User: The target is a YjbQ family protein from unclassified Candidatus Omnitrophota.

Target sequence: MEFQKITQEIKKINFNSLRTDCDNFFEAVIVKEELNKLTDKLKQFFGAPAFPSKNRLSYSAQELVNGFGGLGPGQSLYLSGEQDALIFAMLWPWKDGVRTTVKIIQK

Starting minibinder: SRAAEEAARDRVIEAYLEAKGIKGKEAELFRLGVRSIVYRILSGEDDREARLERLRKKGMPEMVEVILRAREAVRRAR

Modelled complex:
């Protein structure tokens, strides 16, 4: 799975704002009305969320996620790839209940 | 300006990486992580105190200090 292929498809969504769009890091803000479009595409690329989930994250995945702020209630993670070629997407709802930040990172 | 803010943030990050001798992929991931967290704190989208406390408990107190110094550098550059 390629980072560029994922972000090219994701950028077809009407984001509230684009914050960062680099070779290995994508960050954007989406409003609630568009969020299902984003999660549908994430499920197509990554499958079911790695968090929340009954399966535990590997130690290496957990360390990477912690370096980007970690996970907590209301947040979600999509993860694909192996050891040194991980791609992950983190969804972070804002306190306003309207906006969600998505980050997609290529290790 | 945004460019001045990002330069101020990055100077803090690079000073830490140089002092610790952190290079390559590890340094790249550290930069991305700190930049992202600083941005979220400055934008108000994250609960600053709860997030920083969580990072300290996960054994990342040096990263927290870099985040706080980078955030202050951005505020001064505004």
């Amino acid at each position: 799975m390629e980072f560029q292929k994922i972000t090219q498809e994701i950028k077809k969504i009407n984001f509230n704002s684009l914050r960062t769009d680099c070779d290995n890091f994508f960050e954007a803000v989406i409003v609630k009305e568009e969020l299902n479009k984003l999660t549908d595409k994430l499920k197509q690329f990554f499958g079911a969320p790695a968090f929340p989930s009954k399966n535990r994250l590997s130690y290496s995945a957990q360390e990477l996620v912690n370096g980007f702020g970690g996970l907590g209630p209301g947040q979600s993670l999509y993860l694909s790839g192996e050891q040194d070629a991980l791609i992950f997407a983190m969804l972070w709802p804002w306190k306003d209940g309207v906006r969600t930040t998505v980050k997609i990172i290529q290790k | 300006s945004r460019a001045a803010e990002e330069a101020a943030r990055d100077r803090v990050i690079e000073a830490y990486l140089e002092a610790k001798g952190i290079k390559g992929k590890e340094a790249e991931l550290f930069r991305l992580g700190v930049r992202s967290i600083v941005y979220r704190i400055l934008s108000g989208e994250d609960d600053r105190e709860a997030r920083l406390e969580r990072l300290r408990k996960k054994g990342m107190p040096e990263m927290v200090e870099v985040i706080l110094r980078a955030r202050e550098a951005v505020r001064r550059a505004r």

Expert: Every structure and binding effect here is a model's prediction, not a measurement.

User: For the first round, does arginine 40 to glutamine make the binder bind better?

Expert: Yes, predicted binding rises sharply. In the binder's second helix, Arg40 rests against target Trp92 and Lys103, bringing two positive charges together. Gln40 keeps the tryptophan contact and hydrogen-bonds to the lysine, probably turning repulsion into attraction. This becomes the working design.

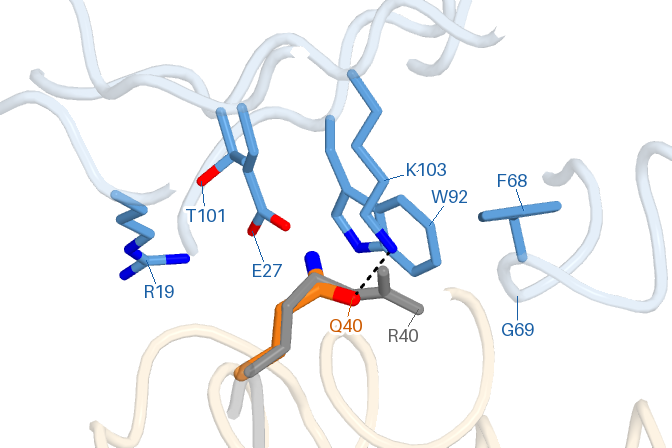
Arginine 40 to glutamine, with the old side chain gray, the new one orange, and target residues including Trp92 and Lys103 blue. The close-ups each come from a single predicted structure, whose polar contacts are dashed; the description keeps to bonds found in a majority of the models.

User: With leucine 29 to phenylalanine and tyrosine 39 to leucine added, would the complex be more or less stable?

Expert: About equally stable in the model, so neither is kept. On the second helix, Phe29 retains target Phe68 and also reaches Ile105, Gln106 and Lys107, while Leu39 meets target Arg19 as tyrosine does. The extra contacts bring no clear benefit.

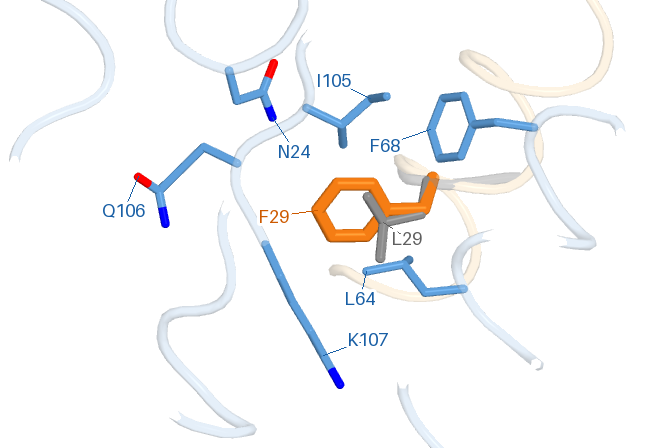
Leucine 29 to phenylalanine, near target Phe68, Ile105, Gln106 and Lys107.

User: Would dropping serine 36 to arginine from the panel mean missing a better binder?

Expert: No, drop it; predicted binding falls steeply. Ser36, on the second helix, touches target Phe25 and hydrogen-bonds to Glu27 and Lys103. Arginine forms a salt bridge with Glu27, but losing the lysine bond and approaching the target's positive Arg19 may outweigh that.

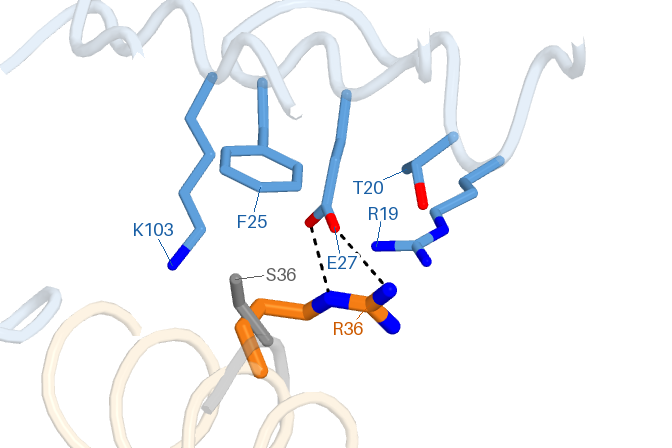
Serine 36 to arginine, near target Arg19, Phe25, Glu27 and Lys103.

User: How does binding shift, if at all, with glutamine 40 to arginine and arginine 51 to glutamine?

Expert: The prediction shifts far downward. Arg40 again puts positive charge beside target Lys103, undoing the first round's gain. On the third helix, Arg51 lies against target Gly69 and Trp92 and bonds to the glycine's backbone; Gln51 only grazes them.

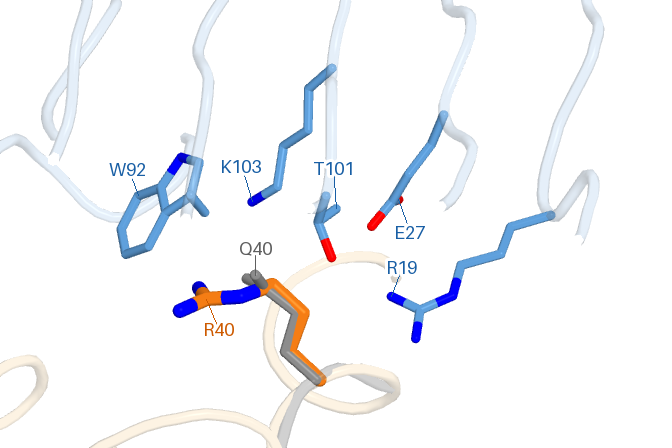
Glutamine 40 to arginine, near target Trp92 and Lys103.

User: Are glycine 33 to asparagine and isoleucine 37 to tyrosine likely to make the binder stickier?

Expert: No, it is predicted to be much less sticky. These second-helix residues gain hydrogen bonds to the target backbone at Gly67 and Gly69, but binder positions 29, 32 and 37 all lose target Phe68, and Gln40 loses target Trp92. The added bulk may lever the helix away.

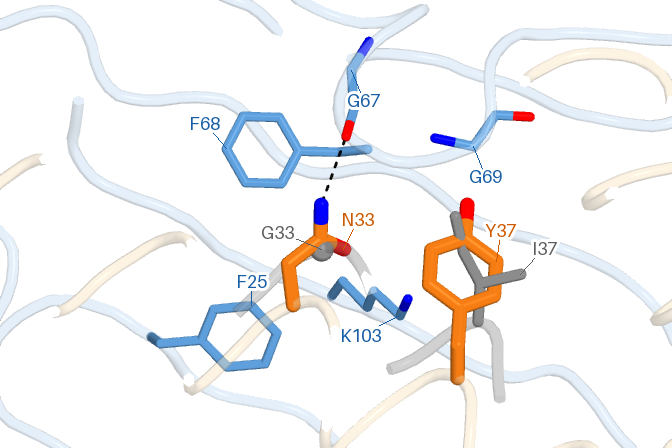
Glycine 33 to asparagine and isoleucine 37 to tyrosine, near target Gly67, Phe68 and Gly69.

User: Are leucine 29 to methionine and arginine 51 to phenylalanine likely to harm binding?

Expert: No, the pair is predicted to be neutral, and the working design stands. Met29 adds target Leu64 and Lys107 to its Phe68 contact. Phe51 still covers target Gly69 and Trp92, without arginine's hydrogen bond.

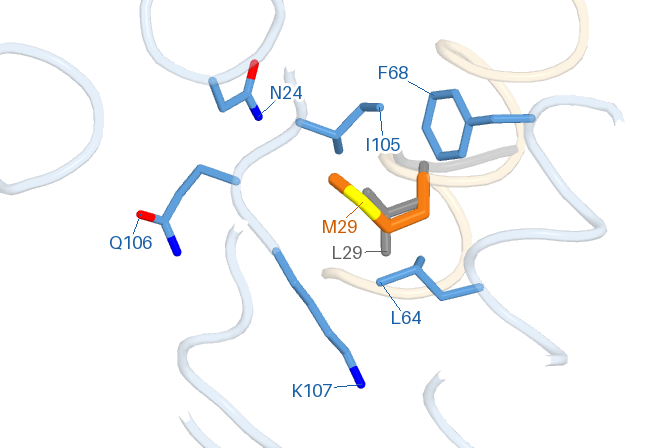
Leucine 29 to methionine, near target Leu64, Phe68 and Lys107.

User: Do glycine 44 to lysine and leucine 55 to isoleucine improve binding?

Expert: No, modelled binding is far worse. Binder loop position 44 hardly reaches the target either way. On the third helix, Ile55 keeps target Gly69 but loses Asn66, and binder Arg51 loses its backbone bond. Either lost glycine flexibility or isoleucine's branching could disturb the fit.

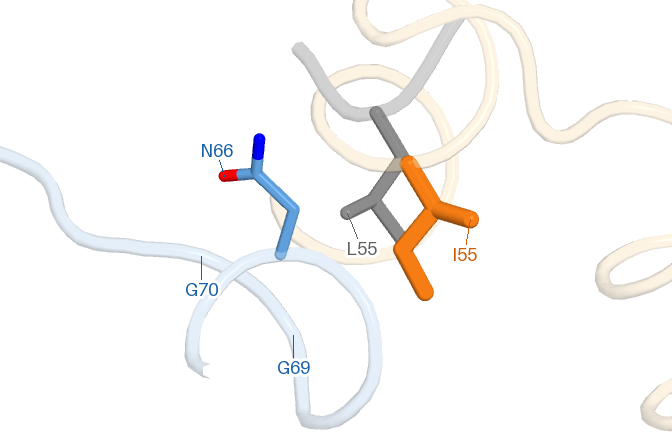
Leucine 55 to isoleucine, near target Asn66, Gly69 and Gly70.

User: If glutamine 40 to arginine and arginine 51 to leucine went in, would the complex be more or less stable?

Expert: Much less stable, by prediction. Leu51 stays against target Gly69 and Trp92, and Arg40 against Trp92, but both positions lose their hydrogen bonds. Given the first round, removing Gln40 is the likelier cause.

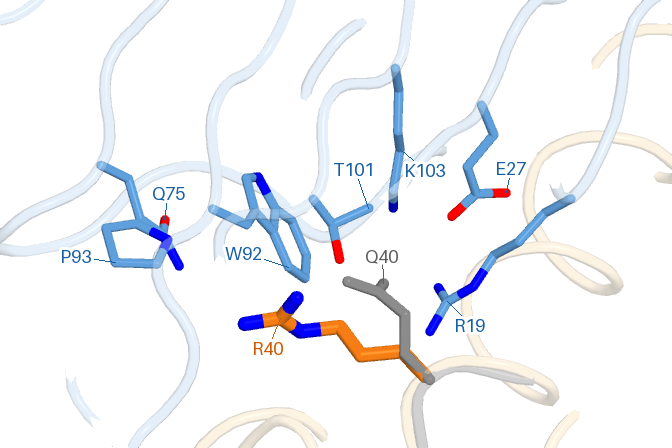
Glutamine 40 to arginine, near target Glu27, Trp92 and Lys103.

User: Would skipping aspartate 46 to asparagine with arginine 51 to glutamate mean missing a better binder?

Expert: No, expected binding is about the same. In the binder's loop, Asn46 touches target Trp92 as aspartate does. Glu51 also keeps Trp92 while losing target Gly69, suggesting that arginine's backbone bond is dispensable.

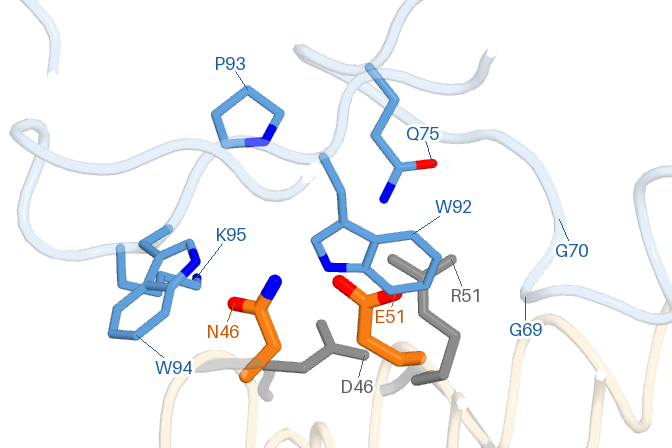
Aspartate 46 to asparagine and arginine 51 to glutamate, near target Gly69 and Trp92.

User: How does binding shift with leucine 32 to phenylalanine and arginine 51 to phenylalanine?

Expert: The prediction hardly shifts, so neither mutation stays. On the second helix, Phe32 keeps target Phe25 and Phe68 and adds Cys22 and Asn24. Phe51 again preserves the packing but not the hydrogen bond. Both rings appear tolerated.

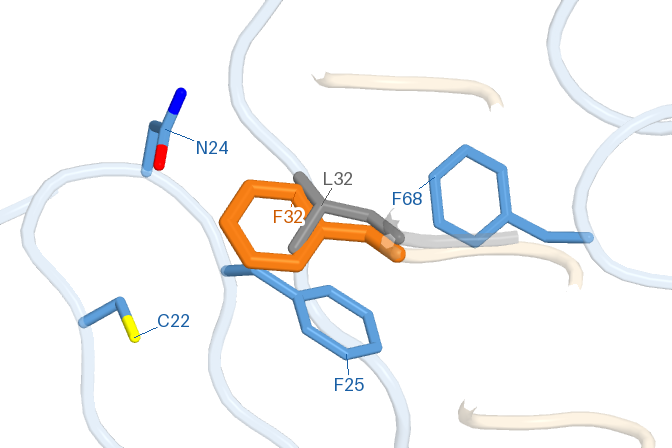
Leucine 32 to phenylalanine, near target Cys22, Asn24, Phe25 and Phe68.

User: Is leucine 29 to asparagine likely to make the binder stickier?

Expert: No, less sticky in the model. Leu29 sits against target Phe68, whereas asparagine only brushes that ring and target Asn24. Since variants with phenylalanine or methionine hold up, this position seems to need a hydrophobic side chain.

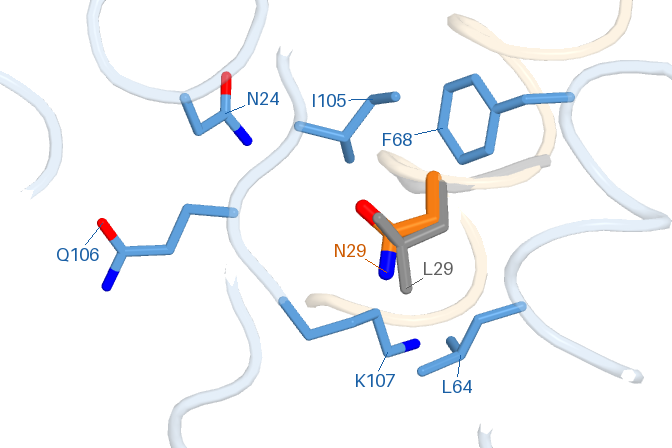
Leucine 29 to asparagine, near target Asn24 and Phe68.

User: Are glutamine 40 to histidine and arginine 51 to glutamine likely to be harmful?

Expert: Yes, binding is expected to suffer. His40 hydrogen-bonds to target Glu27 instead of Lys103 and leaves Trp92, while Gln51 keeps Trp92 but loses target Gly69. Position 51 tolerates other replacements, so histidine is the likelier problem, though this round cannot separate them.

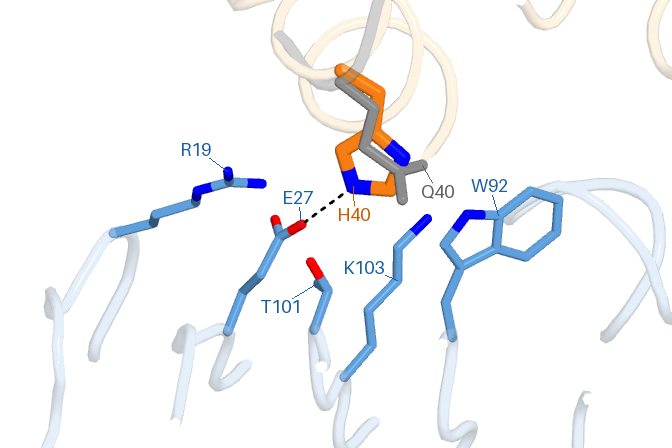
Glutamine 40 to histidine, near target Glu27, Trp92 and Lys103.

User: Does glutamate 45 to aspartate make it bind better?

Expert: No, computed binding stays about the same. The binder's loop residue Glu45 forms a salt bridge with target Arg19 and hydrogen-bonds to Trp94 and Thr101. The shorter aspartate loses the tryptophan bond but still touches that ring and keeps the other links, which apparently suffices.

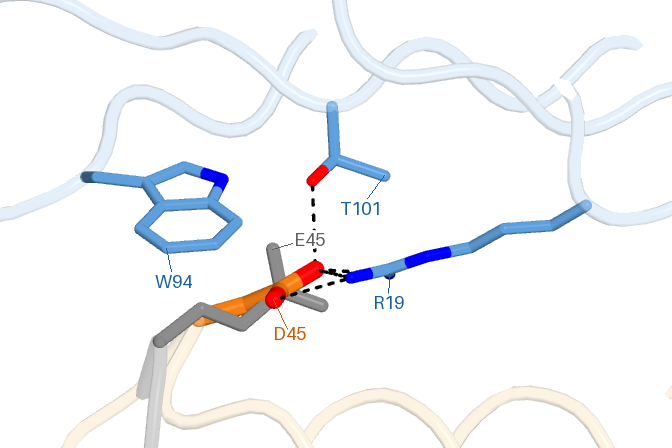
Glutamate 45 to aspartate, near target Arg19, Trp94 and Thr101.

User: Would glutamate 45 to lysine with arginine 54 to lysine leave the complex more or less stable?

Expert: Far less stable, the model predicts. It finds no reliable placement for this variant, so the new contacts are unknown. Arg54, on the third helix, only skims target Leu71, so reversing the charge of Glu45 beside target Arg19 is the more plausible cause.

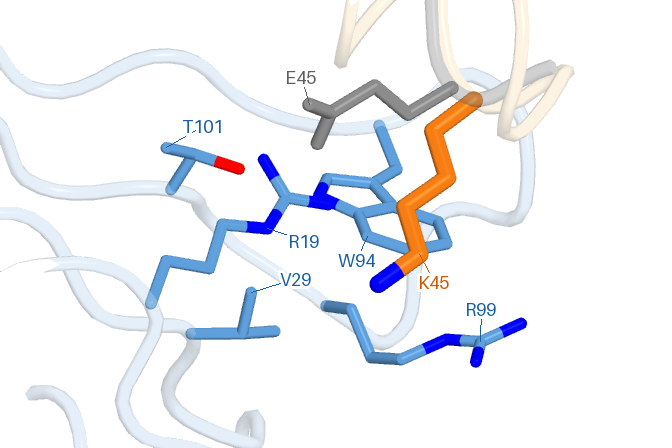
Glutamate 45 to lysine, overlaid on the working design's pose near target Arg19, Trp94 and Thr101.

User: Would leaving out serine 36 to alanine mean missing a better binder?

Expert: No, predicted binding declines sharply. Ala36 touches target Phe25 and Lys103 but cannot hydrogen-bond to Glu27 or Lys103. Since the mutation removes only a hydroxyl, those bonds look important, although binder Asp46 and Arg51 also lose contacts.

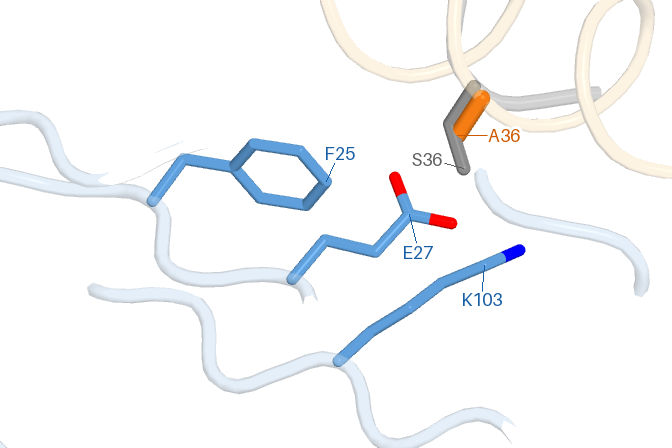
Serine 36 to alanine, near target Phe25, Glu27 and Lys103.

User: How does binding shift, if at all, with tyrosine 39 to threonine and methionine 60 to arginine?

Expert: Predicted binding shifts upward, and both mutations join the working design. In a binder loop, Met60 touches target Asn66 and Gly67; Arg60 keeps Asn66 and reaches target Glu63 with a salt bridge and a bond to its backbone. Thr39 retains target Arg19. Elsewhere, binder Ser43 bonds to that arginine, Glu45 pairs backbones with target Lys95, and Arg51 trades target Gly69 for Gln75. The new charge pair may explain the gain, but neither mutation is tested alone.

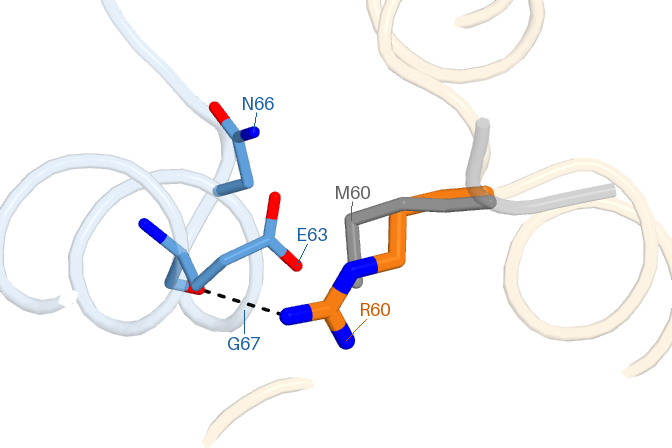
Methionine 60 to arginine, near target Glu63, Asn66 and Gly67.

User: Are serine 36 to aspartate and leucine 55 to glycine likely to make it stickier?

Expert: No, it is expected to be far less sticky, and no dependable complex emerges. Aspartate may repel target Glu27, serine's bonding partner. Glycine removes the side chain that meets target Gly69 and could loosen the third helix.

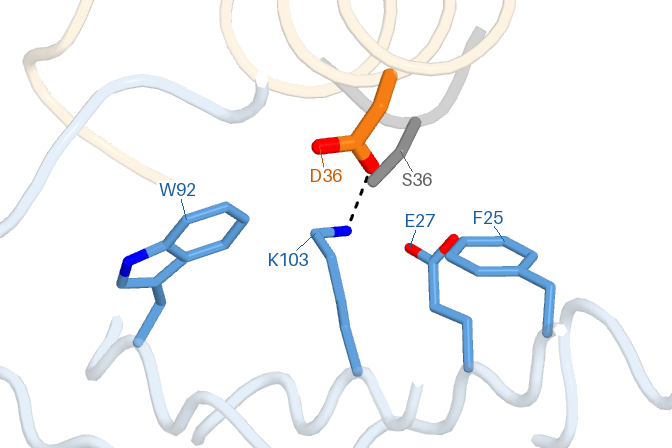
Serine 36 to aspartate, near target Phe25, Glu27 and Lys103.

User: Is serine 36 to leucine likely to harm binding?

Expert: Yes, severely, by prediction. The binder's placement becomes too uncertain to read contacts from. Leucine cannot make serine's bonds to target Glu27 and Lys103, and its bulk may crowd them.

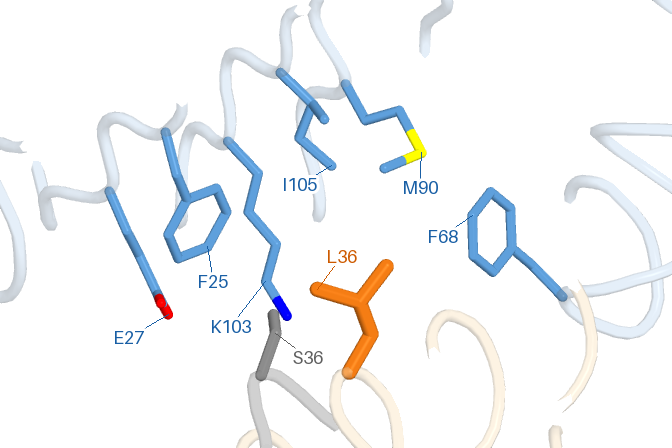
Serine 36 to leucine, near target Phe25, Glu27, Phe68 and Lys103.

User: Does aspartate 46 to serine improve binding?

Expert: No, modelled binding stays about the same, so Asp46 remains. Either side chain scarcely reaches target Trp92 and Lys95, which suggests this loop position is peripheral.

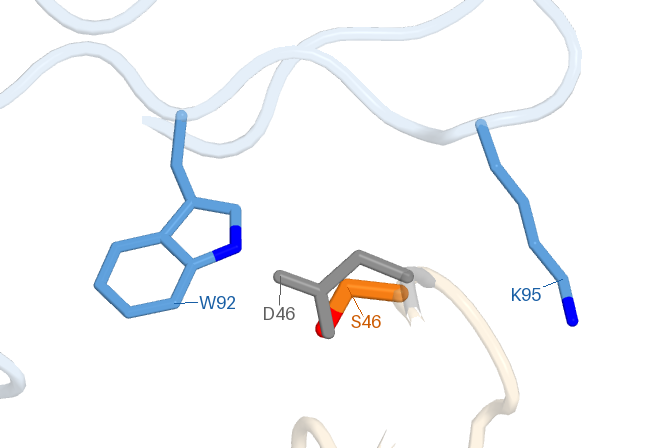
Aspartate 46 to serine, near target Trp92 and Lys95.

User: Which design comes out best, and what does this target want?

Expert: The best carries arginine 40 to glutamine, tyrosine 39 to threonine and methionine 60 to arginine, and is predicted to bind far better than the start.

Its sequence: SRAAEEAARDRVIEAYLEAKGIKGKEAELFRLGVRSIVTQILSGEDDREARLERLRKKGRPEMVEVILRAREAVRRAR

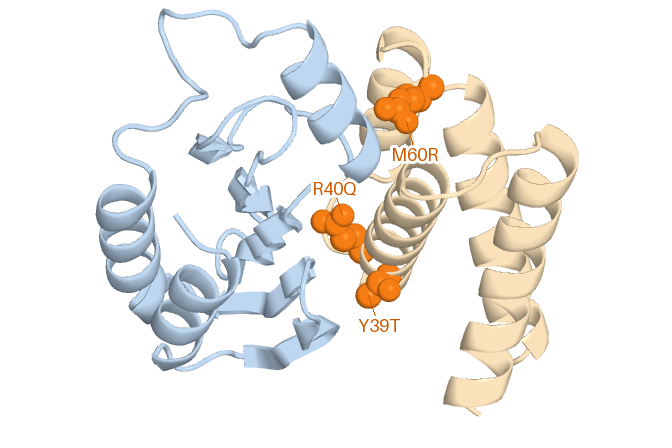
The final complex, with the target pale blue, the binder pale orange and the mutated side chains as orange spheres.

The predictions favor a second helix with neutral hydrogen-bonding side chains facing the target's charges: a small serine at 36 for target Glu27 and Lys103, and glutamine at 40 for Lys103 and Trp92. Hydrophobic binder residues at 29, 32 and 37 cover target Phe68, though enlarging 29 or 32 shows no evident gain. In the loops, the predictions favor an acid at 45 facing target Arg19, and arginine at 60 facing target Glu63, the latter supported only together with Thr39. Binder positions 46 and 51 appear more forgiving.

They argue against replacing Ser36, putting arginine back at 40, or making 29 polar. Less certainly, because the mutations come in pairs, they also disfavor positive charge at 45, extra bulk at 33 and 37, and changes to Gly44 or Leu55.